The target was the ferrous iron transporter FeoA-like domain-containing protein from Gammaproteobacteria.

Its sequence: MIKHNTSTKAFPLVMASKGEWVEIVGVTGGQVWENELVELGLIDGKKIQICHNYRASGMVVIHKGTRVALGKMLVHKVMVVPVLN

The starting minibinder: GLSNLSEEQLDEIIDRVGERVPDNPDLTILQIVDRVIREAEEEGEEEEAEKILERIEEELRRRGYEIIVEIIREVVEEVLN

This is the structural model for those sequences.
Amino acid sequence: MIKHNTSTKAFPLVMASKGEWVEIVGVTGGQVWENELVELGLIDGKKIQICHNYRASGMVVIHKGTRVALGKMLVHKVMVVPVLN
Amino acid sequence: GLSNLSEEQLDEIIDRVGERVPDNPDLTILQIVDRVIREAEEEGEEEEAEKILERIEEELRRRGYEIIVEIIREVVEEVLN
């Protein structure tokens, strides 16, 4: 848990690469996006893997072994940090 | 069909199609695209990107998205030329 420089600066989910594991740390842009994220089960602390990043067409991620399609607007609003190991 | 369509070119095609599709329908289209890709992966055969794209077009046509198929065709020419 405690490591040399244990905090990594968060970045938008849309910037994550195929195959990368990331952890959701928040959402910006207001309650609408928070509600959408909650309904998808992708709340703070959840770890997901990037399956495909199609940028303007959105993304597909894997959460608990299930593929979840995320729209292009949401993926700019979700903030993540890398899961290192 | 053209041979040697790469996975990266397929991804670029999907990205550019998204630029031209309205926001609300784009999630449905992404779900169709992902279903086709998932099914190809489950078959255990590595299909060429060209064949995957043909399957995407076929499924979109079945669902009445002919205008999107036309957009895909235009984007394919842009990416490959």

Every structure and binding effect here, however believable, was predicted rather than measured.

The first step made L30A and D34N in the binder's second helix. L30 lay against target Y54, G58, M59, V60 and A69, while D34 touched target V60 and formed a salt bridge with R67. Under these mutations, the predicted interface became weaker, so the starting design remained the incumbent. No reliable binding pose emerged; a smaller side chain and a lost charge may both have contributed.

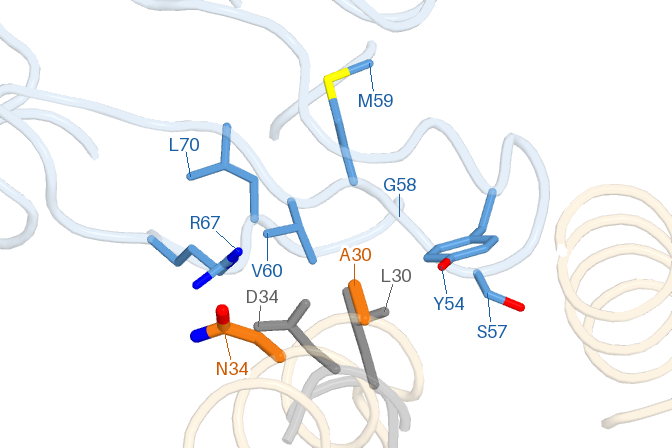
L30A and D34N near target Y54, V60 and R67, with old side chains gray, new ones orange and target residues blue. In every panel, a dashed line is a polar contact in that particular model; the description keeps to bonds found in a majority of the models.

The second step paired E12N with Q31M. E12 had a salt bridge to target R55, and Q31 grazed target A69. With both present, the binder's modelled hold loosened greatly. Its placement became uncertain, perhaps partly because neutral asparagine cannot form that bridge.

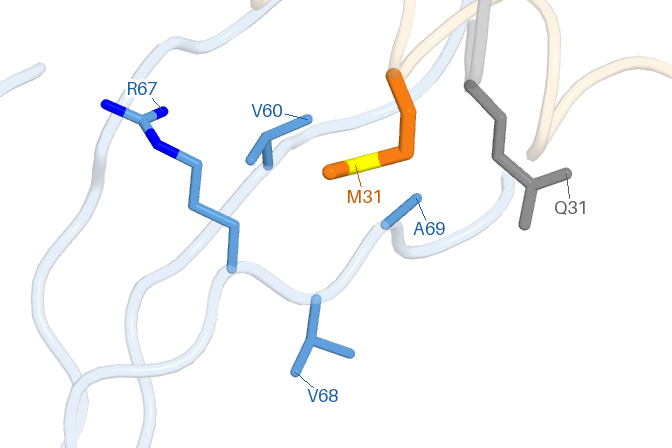
Q31M beside target V60, R67 and A69.

Next came T28I and E66P, at positions without lasting target contact. This variant's predicted grip tightened, and it became the incumbent. Neither new residue engaged the target, although binder V21 gained a backbone hydrogen bond to target K72. The contacts offered no direct explanation.

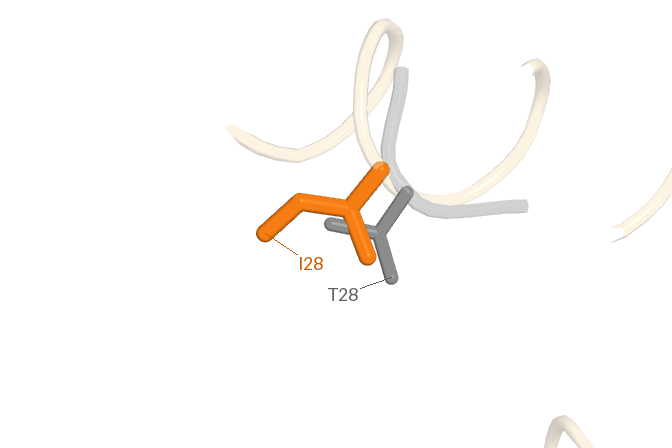
T28I, with no target residue near enough to draw.

Step four combined D15Y and P25Q. D15, in the first helix, rested on target R55, paired with its charge and hydrogen-bonded to the target's A56 backbone; P25 had no stable contact. Under this pair, the computed interface became stronger, and both were carried forward. Y15 lay against R55 and made a backbone hydrogen bond to target S57, while binder D34 gained a hydrogen bond to target H52. An aromatic ring against arginine may have outweighed the lost salt bridge.

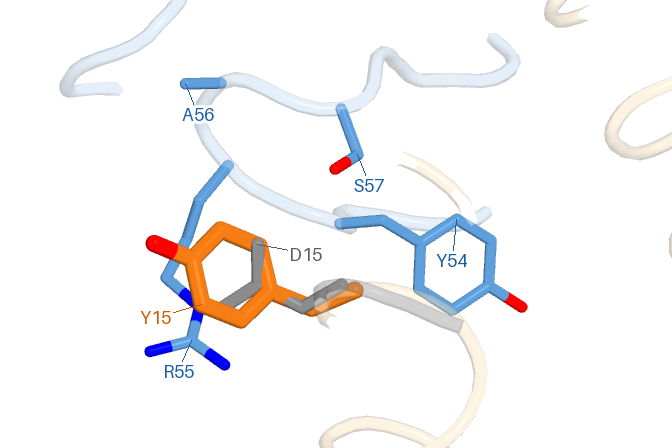
D15Y beside target R55, A56 and S57.

Step five tried E12D and D23Q, whose original residues formed salt bridges with target R55 and K72, respectively. With these in place, the predicted hold loosened. Both bridges vanished, and Q23 leaned on target M73 instead. Aspartate at 12 kept the charge but was probably too short.

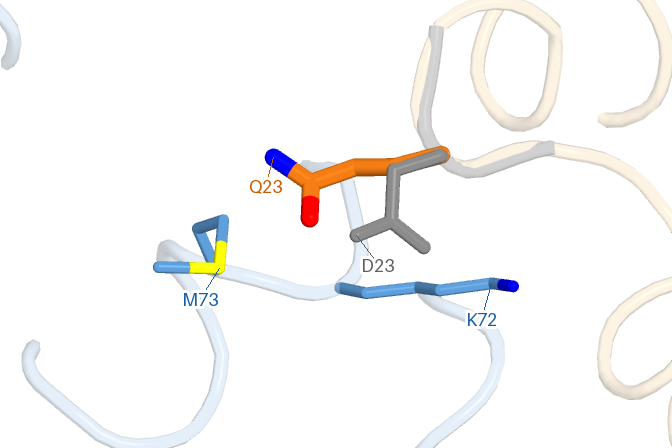
D23Q near target K72 and M73.

Step six introduced E19Y and L27E. E19 had a backbone hydrogen bond to target S57, and L27 touched target A69. The variant's modelled grip loosened. Y19 kept its bond, and E27 reached target L70 and G71 but sat near target E36. Repulsion between those acids, and binder D34's loss of target H52, plausibly outweighed the new contacts.

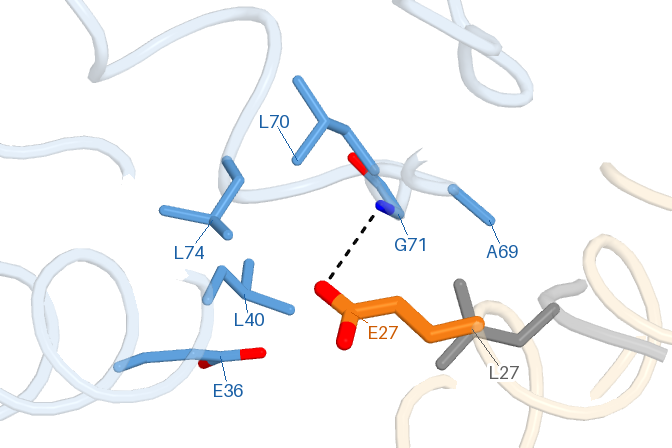
L27E among target E36, A69, L70 and G71.

Step seven brought Y15F, Q31E and D34S. Y15 engaged target R55 and S57, Q31 brushed target A69, and D34 held target H52, V60 and R67. Under these mutations, the predicted interface became weaker. F15 and E31 preserved their predecessors' contacts, whereas S34 retained only V60, making the lost aspartate the likeliest cause.

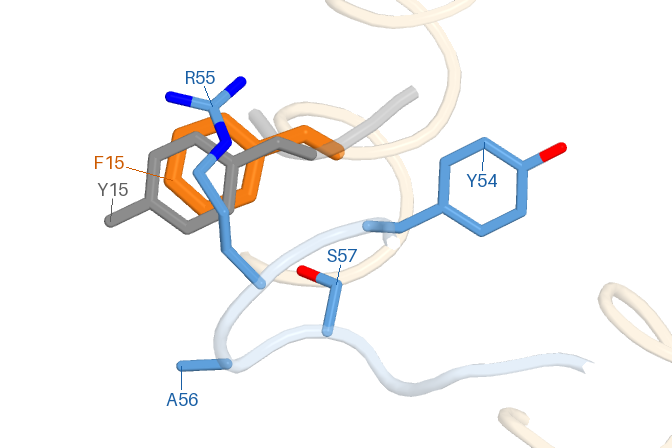
Y15F beside target R55 and S57.

Step eight made I14F and Y15S, where the binder rested on target Y54 and R55, respectively. With both present, the computed hold loosened sharply. No dependable pose remained. Phenylalanine may have crowded Y54, while serine offered R55 little surface.

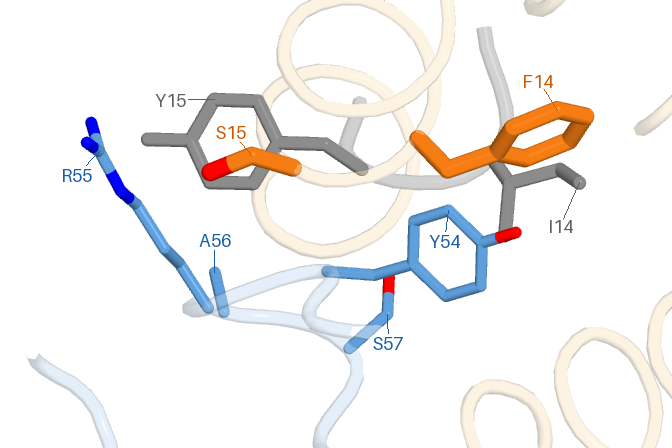
I14F and Y15S near target Y54 and R55.

Step nine, I14R with D34Q, changed the binder's contact with target Y54 and its link to target H52, V60 and R67. The variant's predicted grip loosened greatly, leaving no trustworthy pose. A charge in a hydrophobic position and a neutral amide opposite arginine were both plausible liabilities.

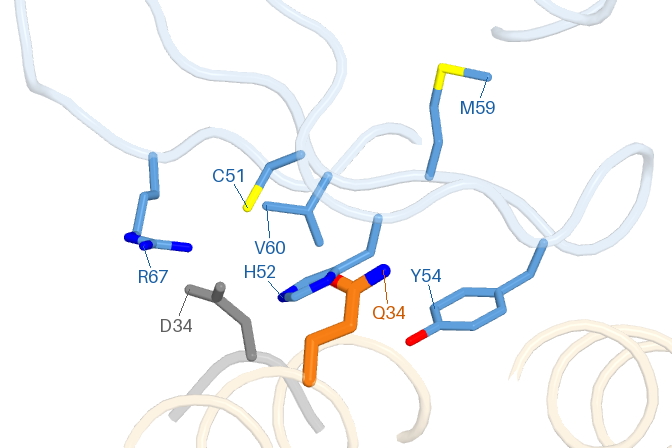
D34Q, overlaid on the incumbent's pose, near target H52, V60 and R67.

Step ten tested L30I and Q31L. L30 covered target Y54, G58, M59 and A69, and Q31 skimmed that same alanine. Under this pair, the modelled interface became much weaker, and the binder's position was unresolved. Isoleucine matches leucine in size but branches nearer the backbone, so shape may have mattered, though Q31L could also have been responsible.

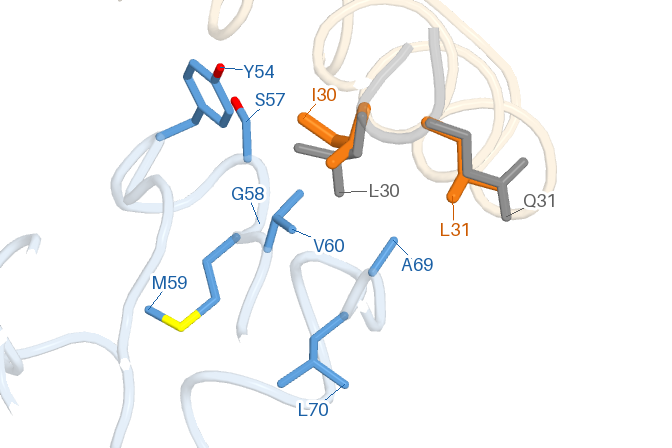
L30I and Q31L near target Y54, G58, M59 and A69.

Step eleven joined V21Q to D34A. V21 had a backbone hydrogen bond to target K72, and D34 met target H52, V60 and R67. With these present, the predicted hold loosened markedly. No convincing pose emerged, possibly because alanine's methyl group supplies neither a hydrogen bond nor a salt bridge.

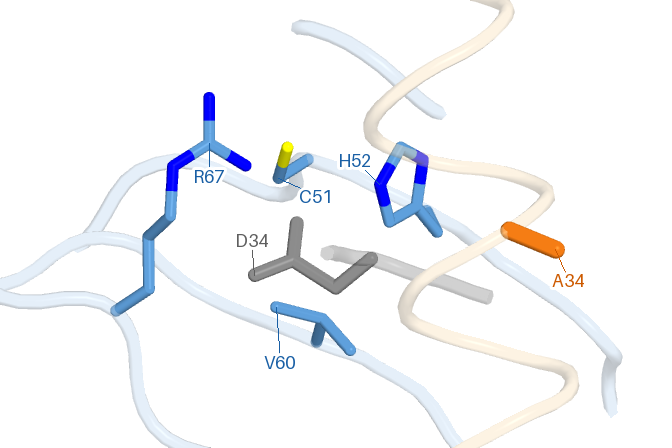
D34A, overlaid on the incumbent's pose, near target H52 and R67.

Step twelve made P22G, L27I and E47L. Only L27 had a consistent partner, target A69; the others sat in loops. The variant's computed grip tightened, making it the incumbent. I27 merely brushed target A69 and G71, the loop residues still made no steady contact, and binder D23 lost its bridge to target K72. These contacts did not explain the gain.

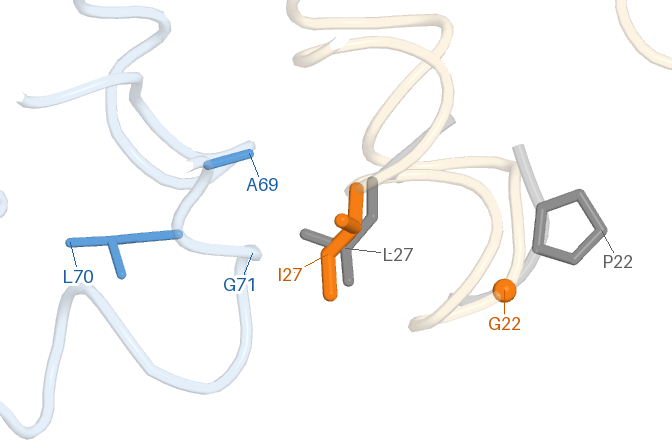
L27I and P22G, with target A69, L70 and G71.

Step thirteen combined Y15D and D23A. Y15 engaged target R55 and S57, while D23 grazed target K72 and M73. Under these mutations, the predicted interface became far weaker. D15 recovered its salt bridge to R55, and A23 made no lasting contact. The bridge seemed a poor substitute for the ring.

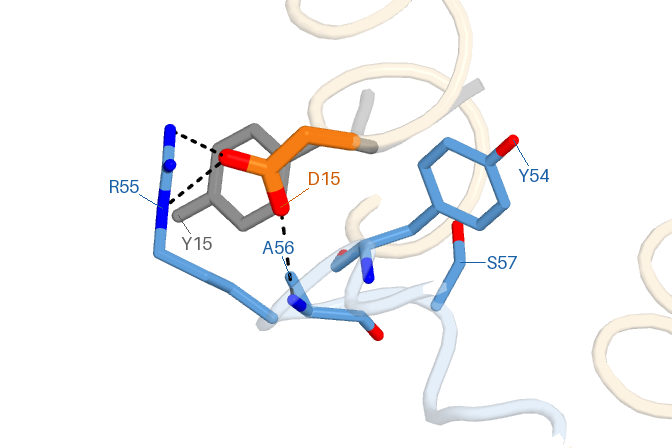
Y15D beside target Y54, R55 and A56.

Step fourteen reversed two charges with D11R and R38E. D11 touched target Y54, and R38 lay against the likewise positive target R67. With both in place, the modelled hold loosened. Yet R11 still touched Y54, and E38 gained a salt bridge to R67, so the contacts left this result unexplained.

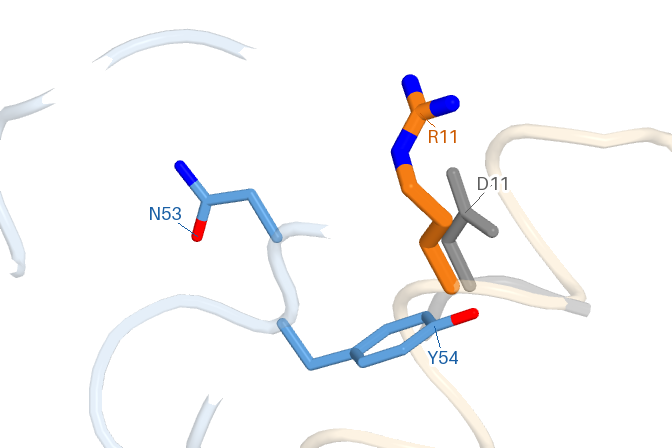
D11R near target N53 and Y54.

Step fifteen introduced G18E, Q31L and I37H. G18 had a backbone hydrogen bond to target K72, Q31 skimmed target A69, and I37 rested on target H52. The variant's predicted grip loosened severely, with no reliable pose. Glutamate may not have fitted where glycine sat, but any of the three could have contributed.

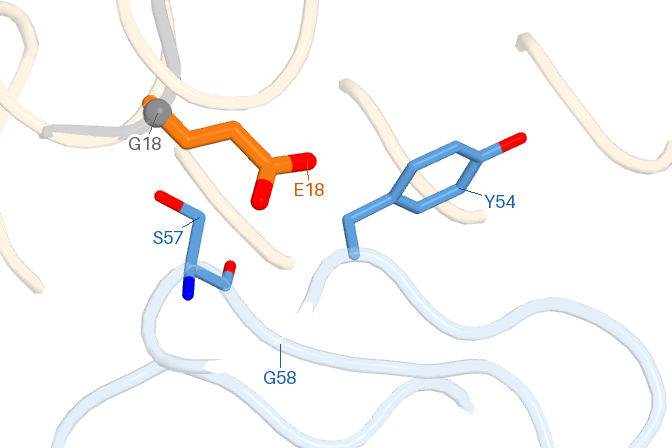
G18E, overlaid on the incumbent's pose, near target Y54, S57 and G58.

Step sixteen made E12L, V21T and D34P, at residues bonded to target R55, K72, and H52 and R67, respectively. Under this trio, the computed interface became much weaker, and the pose was uncertain. Removing both bridging acids probably hurt, and proline may have distorted the second helix.

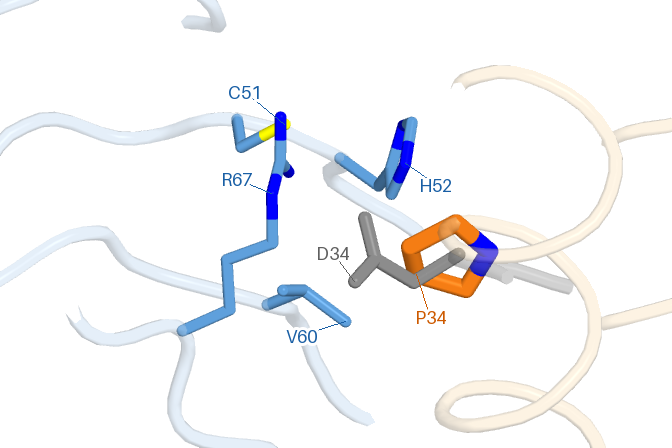
D34P, overlaid on the incumbent's pose, near target H52, V60 and R67.

Step seventeen paired E19Y with D26Q. E19 had its backbone bond to target S57, and D26 touched target K72 and bonded to its backbone. With both present, the predicted hold loosened greatly. Y19 kept its bond and Q26 added target S57 and G71, but binder G18 and V21 lost their backbone bonds to K72. The longer glutamine may have disturbed that arrangement.

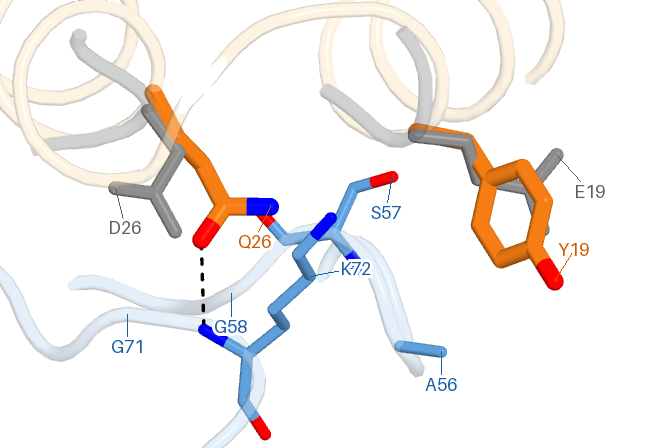
D26Q and E19Y near target S57, G71 and K72.

Step eighteen tried Y15D, I27L and L47I. Y15 engaged target R55 and S57, I27 brushed target A69 and G71, and L47 had no regular partner. The variant's modelled grip loosened sharply. L27 settled against target A69, L70 and G71, I47 stayed unengaged, and D15 contacted target R55 and A56 without a salt bridge. Losing the ring was again the likely cost.

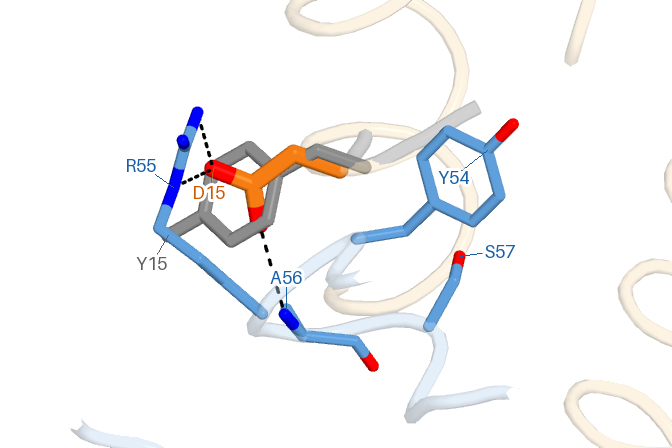
Y15D near target R55, A56 and S57.

The best design was therefore the incumbent from step twelve, carrying D15Y, P22G, P25Q, L27I, T28I, E47L and E66P. It was predicted to bind far better than the start, with a confidently modelled interface.

Its sequence: GLSNLSEEQLDEIIYRVGERVGDNQDIIILQIVDRVIREAEEEGEELEAEKILERIEEELRRRGYPIIVEIIREVVEEVLN

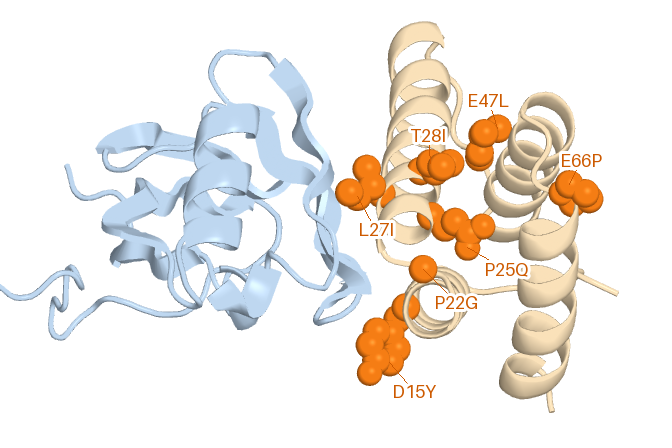
The final complex, with the target pale blue, the binder pale orange and side chains differing from the start as orange spheres.

What did this target want? No mutation was tested alone, so each lesson was an inference. On the binder's first helix, the predictions favored tyrosine at 15 and glutamate at 12 against target R55, isoleucine at 14 against target Y54, and glycine at 18. On the second, they favored leucine at 30 over target Y54, G58, M59 and A69, and aspartate at 34 between target H52 and R67, flanked by the binder's hydrophobic V33 and I37. They also favored keeping the hydrogen bonds from binder G18, V21 and D26 to target K72.

The predictions argued against replacing binder E12, L30 or D34, shrinking its Y15, or putting an acid at 27 near target E36. Added contacts, even salt bridges, did not guarantee stronger predicted binding.